The target is a DUF4325 domain-containing protein from the Patescibacteria group.

Target sequence: MNLELKKFGTMLISRPAGREAWLAARAYTLPQSLRGQIVVDFSGVAVLAPSWADEFLTKLVEKYGKEAVSFAHTENPSVLATLKTLRLT

Starting antibody Fv, numbered sequentially along each chain: VH: EVQLVQSGAEVKKPGESLKISCKGSGYTSTNPHIGWVRQMPGKGLEWMGYIDINKGETRYSEKFKVQVTISADKSISTAYLQWSSLKASDTAMYYCARDDDDDDDSDALAVWGQGTLVTVSS VL: DIVMTQTPLSLSVTPGQPASISCRSSQSLDEGDAIIQLHWYLQKPGQSPQLLIYEVSNRASGVPDRFSGSGSGTDFTLKISRVEAEDVGVYYCMQAYKFPFTFGQGTKVEIK

This is the structural model for those sequences.
Amino acid sequence: MNLELKKFGTMLISRPAGREAWLAARAYTLPQSLRGQIVVDFSGVAVLAPSWADEFLTKLVEKYGKEAVSFAHTENPSVLATLKTLRLT
Amino acid sequence: EVQLVQSGAEVKKPGESLKISCKGSGYTSTNPHIGWVRQMPGKGLEWMGYIDINKGETRYSEKFKVQVTISADKSISTAYLQWSSLKASDTAMYYCARDDDDDDDSDALAVWGQGTLVTVSS
Amino acid sequence: DIVMTQTPLSLSVTPGQPASISCRSSQSLDEGDAIIQLHWYLQKPGQSPQLLIYEVSNRASGVPDRFSGSGSGTDFTLKISRVEAEDVGVYYCMQAYKFPFTFGQGTKVEIK
């Protein structure tokens, strides 16, 4: 499935907002089955902070496994830096 | 009726290779996943990993990632579990199992093969 | 990995009496998901495991209504309202909430 992070906003910066986004994604967006692949799409994201990503992306990889999660449209420098800081690449 | 039919029991020596099979029949799922489960003698069930037969994509429990290879032949609806060099500790019953695609939200193992006993002894 | 702990490990039951098996997870299996991926299997003597209960409380096809499942969070229970001779075997819980899937160690049910 393709998971568009811009649905949660273009400024993904606070831990509370990341936690809310994670709970919303699990309730309404993410597959209930661990089968298959998830592509995280960063198109339209202006800023991604490690604290937001730690509440969302870290938990996503922990739940589905790193082999099931991939990242697309990561050209934005804040996205690249955040993914590197959290060791998600 | 959905069935998983596994290859027969194997008696092997340490260091030998082995490939056991799990053939699906009576099933027309568009995206079937076949899992492998180990049961050591007198022990419980351990989930090893699975394959998406259609895409050939595999995922392993970390414990088994370097011990076995999971593969498939889509044209005959068959999944495989393979060792390049067996150890005595690989002696176990091996089951294949799959979900029921009629419930796309569940990862429950709804259909099980009959098991393949692998015995590895000097 | 999520550790699944079953109690008791062995249970000897007089026919017609109830039985209860507990399954406890090392992490909550319920973080606001619509589905709780906790499943129960029965392995009868000399047979493959079979799906008994899926998603905590749903009976698999052909499973008698004397079997019921309940629970949330970290605590789950399988109940048999009246144990019959055909119910002997080893019962396993399994979580599919986080990769990889993990089983409990099993509960052997025997008839007195």

All structures and binding effects described here are predicted by computation, not measured in a laboratory.

Following light-chain Phe101 to Pro, at a CDR-L3 position resting against target Leu34, how does the binder compare with the starting design, the initial reference?

It is predicted to bind better and becomes the reference. Proline keeps the Leu34 contact, although light-chain Glu31 loses a backbone hydrogen bond to target Arg26. The contacts do not explain the gain; proline may stiffen the loop in a useful shape.

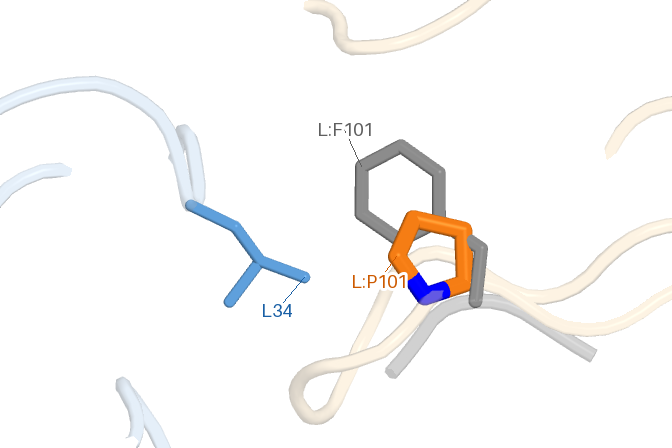
Light-chain Phe101 to Pro beside target Leu34, with the old side chain gray, the new one orange and the target blue. Each close-up shows one of several predicted models, with close polar atoms joined by dashes; the text follows the consensus of the predictions, so the two can differ.

Does heavy-chain Glu57 to Asn, where CDR-H2 grazes target Gln37, disrupt association?

No, predicted association is about the same, and the reference stands. Asparagine also only brushes Gln37, suggesting that the charge matters little here.

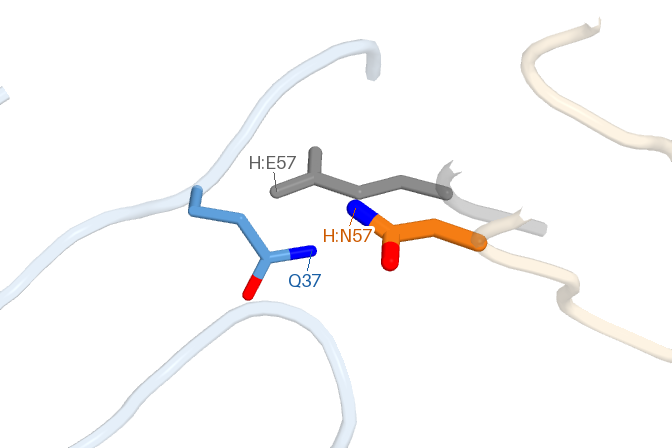
Heavy-chain Glu57 to Asn beside target Gln37.

How would light-chain Ala96 to Leu, at a CDR-L3 position just reaching target Leu34, change engagement?

It weakens predicted engagement and is dropped. Leucine makes no fuller contact, while light-chain Pro101 loses its contact with Leu34 and light-chain Gln37 its hydrogen bond to the target Gln32 backbone. The added bulk probably displaces its neighbors.

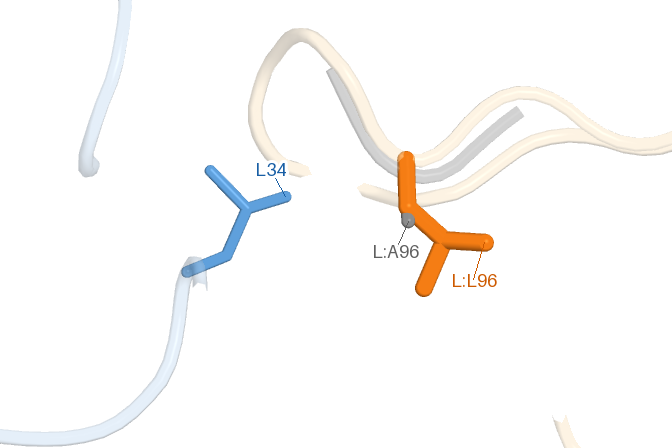
Light-chain Ala96 to Leu beside target Leu34.

In CDR-H3, heavy-chain Asp107 touches target Ser33, hydrogen-bonds to it and to the Leu34 backbone, and forms a salt bridge with Arg35. Following Asp107 to Ser, how does binding compare with the reference?

Predicted binding is far worse, so aspartate stays. The mutant cannot be placed reliably on the target. Serine probably lacks the reach and charge to sustain this network.

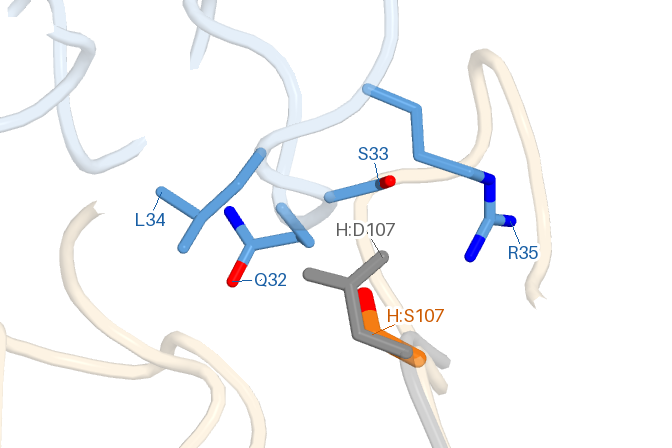
Heavy-chain Asp107 to Ser, overlaid on the reference pose, with target Gln32, Ser33, Leu34 and Arg35.

Does light-chain Phe99 to Ile disrupt association, given that this CDR-L3 residue lies against target Tyr64 and shares a backbone-to-backbone hydrogen bond with target Lys63?

No, modelled association is essentially unaffected, and the reference is kept. Both contacts persist, and heavy-chain Tyr50 and Arg59 gain hydrogen bonds to the target backbone at Leu34 and Gly36, respectively. Isoleucine seems an adequate substitute in this background.

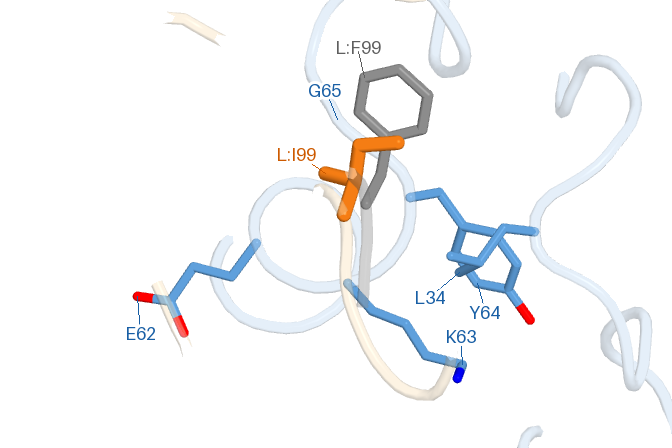
Light-chain Phe99 to Ile near target Lys63, Tyr64 and Gly65.

How would heavy-chain Asp107 to Gln change engagement, given the aspartate's bonds to target Ser33, Leu34 and Arg35?

It greatly weakens predicted engagement and is discarded. No dependable bound arrangement emerges. Glutamine can form hydrogen bonds, but it is longer and neutral, which likely suits this site beside Arg35 poorly.

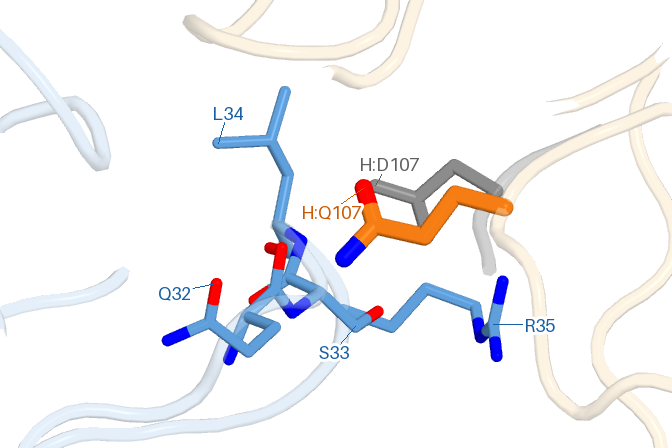
Heavy-chain Asp107 to Gln, overlaid on the reference pose, with target Gln32, Ser33, Leu34 and Arg35.

In CDR-L3, light-chain Tyr97 touches and hydrogen-bonds to target Arg26, while its backbone bonds to target Lys63. Following Tyr97 to Ile, how does the binder compare?

It is predicted to bind far worse than the reference, which keeps tyrosine. The mutant's position on the target is uncertain. Isoleucine branches right beside the backbone, at its beta carbon, and may distort the loop.

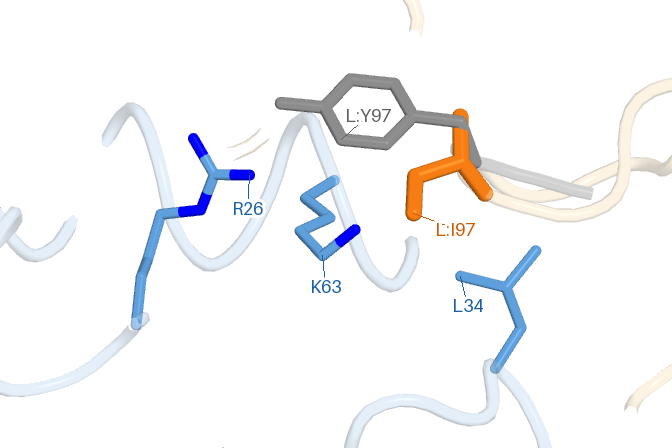
Light-chain Tyr97 to Ile, overlaid on the reference pose, with target Arg26, Leu34 and Lys63.

Does heavy-chain Asp104 to Ser, where CDR-H3 skims target Ser33 and Arg35, disrupt association?

No, computed association is comparable, and the reference is unchanged. Serine hydrogen-bonds to Arg35 through its backbone, a contact that probably depends little on the side chain.

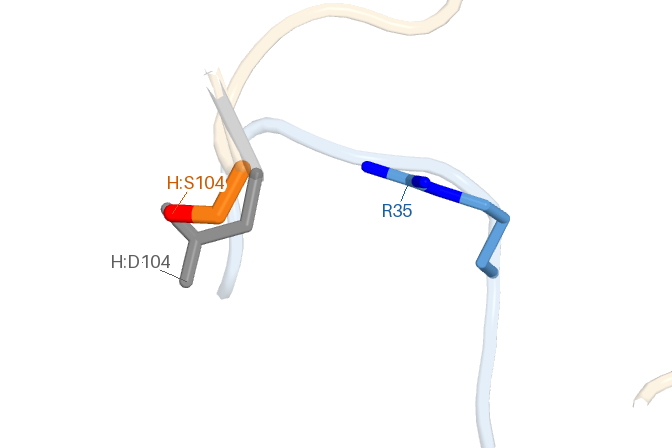
Heavy-chain Asp104 to Ser beside target Arg35.

How would light-chain Lys98 to Leu, at a CDR-L3 position leaning on target Lys63, change engagement?

It weakens predicted engagement, so lysine stays. The binder docks differently, with leucine against target Asp54 and Leu86. Trading a charged side chain for a hydrophobic one may make the original arrangement less favorable.

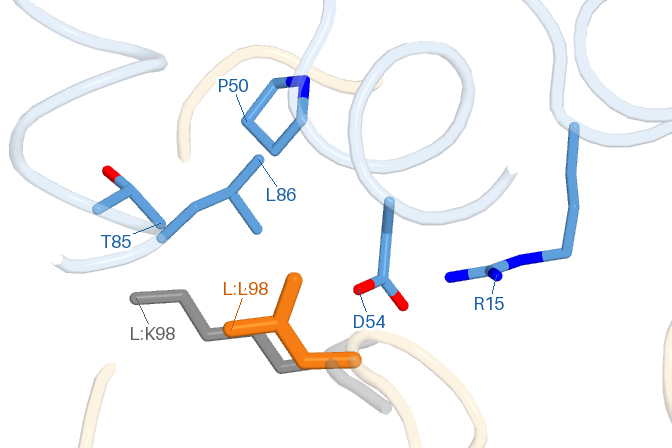
Light-chain Lys98 to Leu, with the reference binder laid onto the mutant's pose, near target Arg15, Pro50, Asp54, Thr85 and Leu86.

Following heavy-chain His33 to Tyr, where CDR-H1 meets target Arg35, how does the binder compare with the reference?

It is predicted to bind better and becomes the new reference. Tyrosine still lies against Arg35, light-chain Glu31 regains its backbone bond to target Arg26, and light-chain Lys98 now touches target Glu62. The larger aromatic ring plausibly offers a better surface for arginine's flat, positive end.

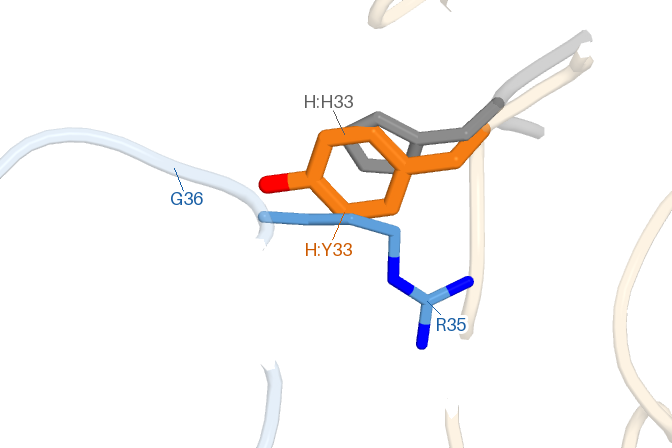
Heavy-chain His33 to Tyr beside target Arg35 and Gly36.

Does light-chain Tyr97 to Phe disrupt association, when the tyrosine's contact in this reference is a backbone hydrogen bond to target Lys63?

No, predicted association is much the same, and tyrosine is retained. Phenylalanine keeps that bond and rests against target Arg26, while light-chain Glu31 loses its backbone bond to that arginine. The hydroxyl appears dispensable.

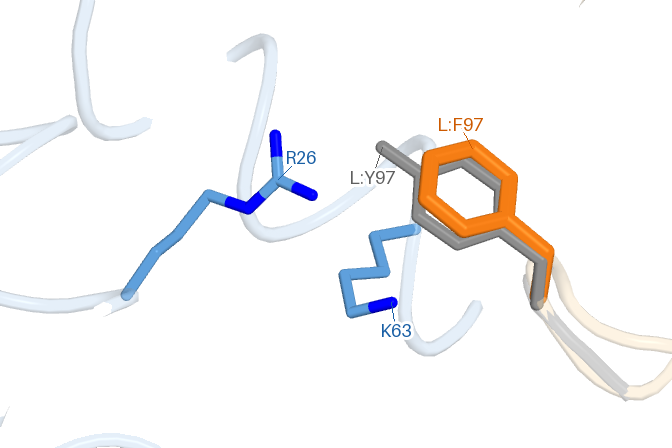
Light-chain Tyr97 to Phe beside target Arg26 and Lys63.

How would heavy-chain Tyr33 to Gln, replacing the ring that lies against target Arg35, change engagement?

It weakens modelled engagement and is not kept. Glutamine still touches Arg35; at target Arg26, light-chain Tyr97 gains a hydrogen bond and light-chain Glu31 loses its backbone bond. Arg35 seems to favor a broad aromatic face over a flexible amide.

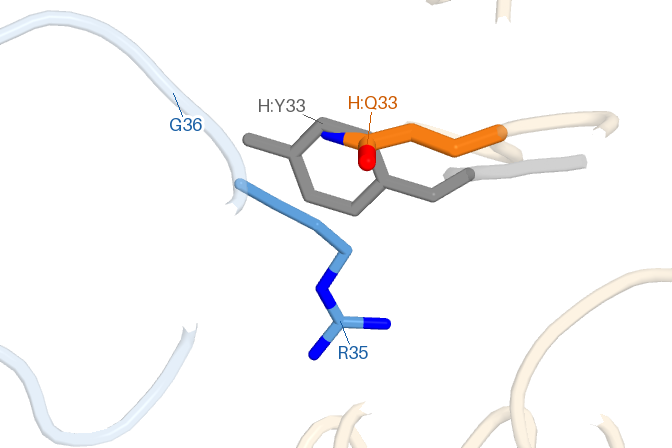
Heavy-chain Tyr33 to Gln beside target Arg35 and Gly36.

Following heavy-chain Asp99 to Tyr, at a CDR-H3 position that touches target Arg35 and forms a salt bridge with it, how does binding compare?

Predicted binding is better, making this mutant the reference. Tyrosine gives up the salt bridge but stays against Arg35. Heavy-chain Arg59 gains contact and a salt bridge with target Glu67, and the light-chain Ala34 backbone bonds to target Gln32. These additions, perhaps with cation–pi attraction between ring and arginine, may outweigh the lost charge pair.

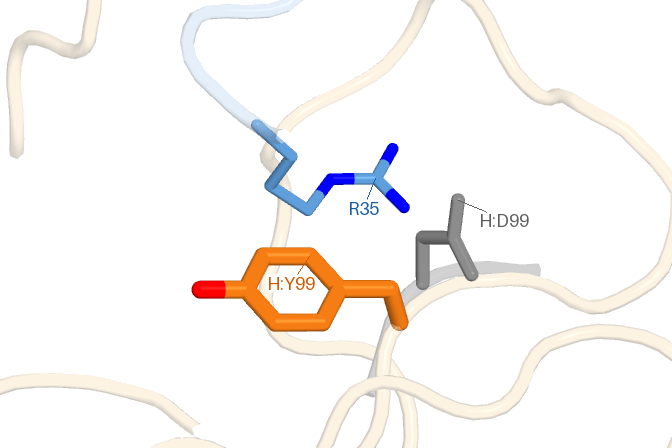
Heavy-chain Asp99 to Tyr beside target Arg35.

Does light-chain Tyr97 to Asp disrupt association, with the tyrosine now hydrogen-bonded to target Arg26 and, through its backbone, to target Lys63?

No, predicted association is about level, and the reference stands. Aspartate keeps the backbone bond and forms salt bridges with both residues. However, heavy-chain Arg59 lets go of target Glu67, and light-chain Ala34 loses its bond to target Gln32, so gains and losses may cancel.

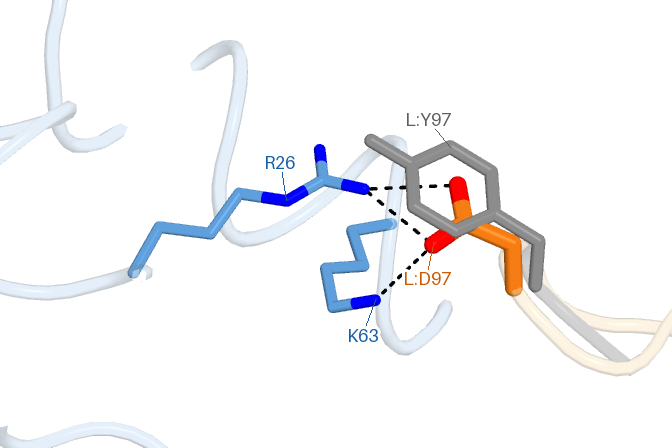
Light-chain Tyr97 to Asp beside target Arg26 and Lys63.

How would heavy-chain Tyr99 to Arg, replacing a ring that flanks target Arg35, change engagement?

It sharply weakens predicted engagement, so tyrosine stays. The modelling yields no trustworthy complex. Repulsion from Arg35 is a likely cause, since this position accommodates both negative aspartate and neutral tyrosine.

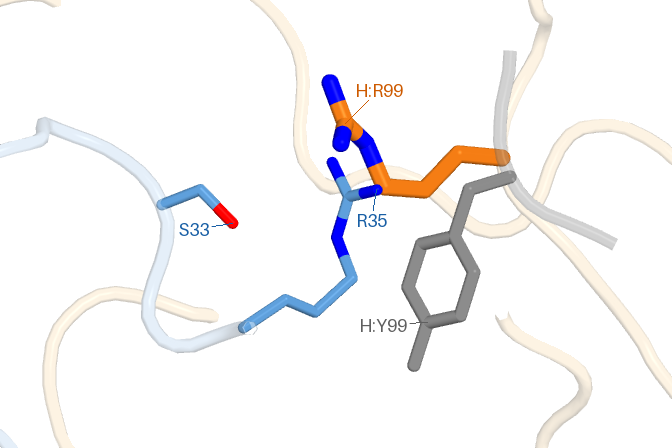
Heavy-chain Tyr99 to Arg, overlaid on the reference pose, with target Ser33 and Arg35.

Following light-chain Tyr97 to Thr, at the position hydrogen-bonded to target Arg26 and Lys63, how does the binder compare?

It is predicted to bind worse than the reference and is set aside. The backbone bond to Lys63 survives, but the Arg26 bond does not. Light-chain Glu31 gains contact with Arg26 and light-chain Asp33 a salt bridge with Lys63, while heavy-chain Arg59 and light-chain Pro101 lose their packing against target Glu67 and Leu34, respectively. Threonine is beta-branched like isoleucine, unlike the tolerated phenylalanine and aspartate, so shape may be the problem.

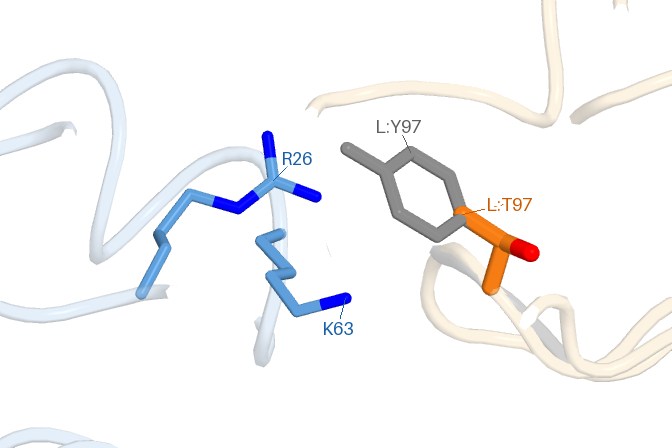
Light-chain Tyr97 to Thr beside target Arg26 and Lys63.

Does heavy-chain Asp107 to Glu, exchanging the acid bonded to target Ser33, Leu34 and Arg35, disrupt association?

Yes, predicted association is severely disrupted, and aspartate remains. Glutamate keeps those bonds, adds packing against Leu34 and Arg35, and bonds to the Arg35 backbone, so the contacts do not explain the result. Fitting its extra methylene may strain the loop.

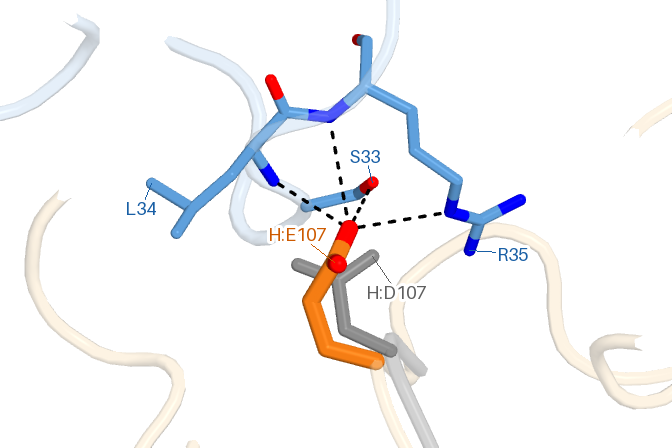
Heavy-chain Asp107 to Glu beside target Ser33, Leu34 and Arg35.

How would light-chain Phe99 to Ile change engagement in the current reference, where phenylalanine still meets target Tyr64 and the target Lys63 backbone?

This time it weakens predicted engagement, and phenylalanine stays. Isoleucine preserves both contacts, but heavy-chain Arg59 loses its salt bridge with target Glu67 while gaining a bond to the target Gly36 backbone. The earlier reference had no such bridge to lose, which may explain why the same mutation is neutral there.

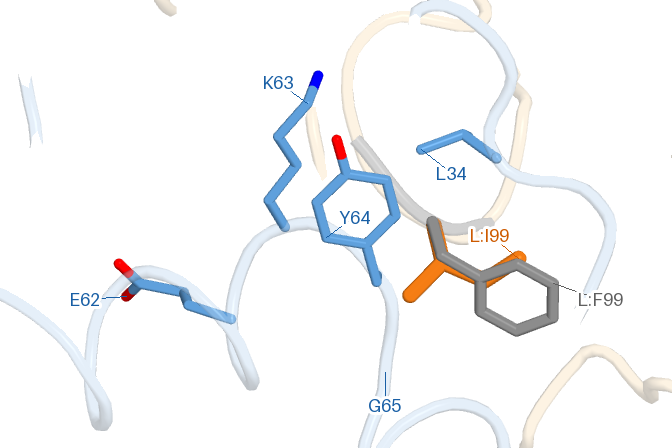
Light-chain Phe99 to Ile near target Lys63, Tyr64 and Gly65.

The best design overall carries light-chain Phe101 to Pro, heavy-chain His33 to Tyr and heavy-chain Asp99 to Tyr, and is predicted to bind far better than the start, with a confidently modelled interface.

Final sequence: VH: EVQLVQSGAEVKKPGESLKISCKGSGYTSTNPYIGWVRQMPGKGLEWMGYIDINKGETRYSEKFKVQVTISADKSISTAYLQWSSLKASDTAMYYCARYDDDDDDSDALAVWGQGTLVTVSS VL: DIVMTQTPLSLSVTPGQPASISCRSSQSLDEGDAIIQLHWYLQKPGQSPQLLIYEVSNRASGVPDRFSGSGSGTDFTLKISRVEAEDVGVYYCMQAYKFPPTFGQGTKVEIK

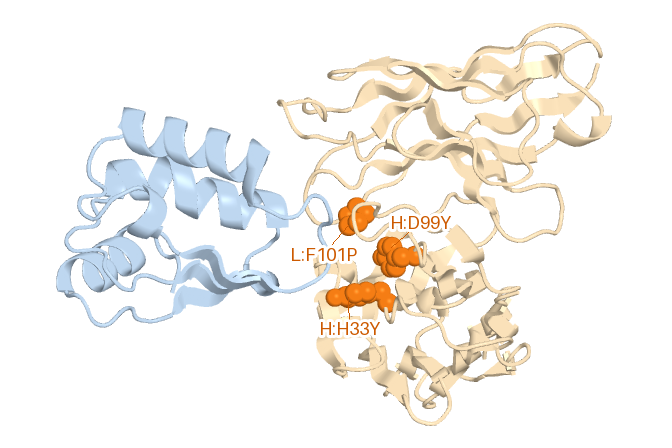
The whole final complex, with the target pale blue, the binder pale orange and side chains that differ from the start as orange spheres.

What does this target want from a binder?

The predictions favor a close hold on the target loop from Gln32 to Gly36, especially Arg35. Heavy-chain position 107 appears to need both the charge and the length of aspartate. Tyrosines at heavy-chain 33 and 99 suit the arginine, and proline is preferred to phenylalanine at light-chain 101, beside target Leu34.

Along target Arg26 and Glu62 to Tyr64, they favor light-chain Lys98 and Phe99, with tyrosine, phenylalanine or aspartate at light-chain 97. Heavy-chain Arg59 and Lys65 supply positive partners for target Glu67, while heavy-chain 57 and 104 tolerate the neutral polar replacements tried.

The predictions argue against serine, glutamine or even glutamate at heavy-chain 107, positive charge at heavy-chain 99 and glutamine at heavy-chain 33. In the light chain, they disfavor bulk at 96, beta-branching at 97, leucine at 98 and, in the final background, isoleucine at 99.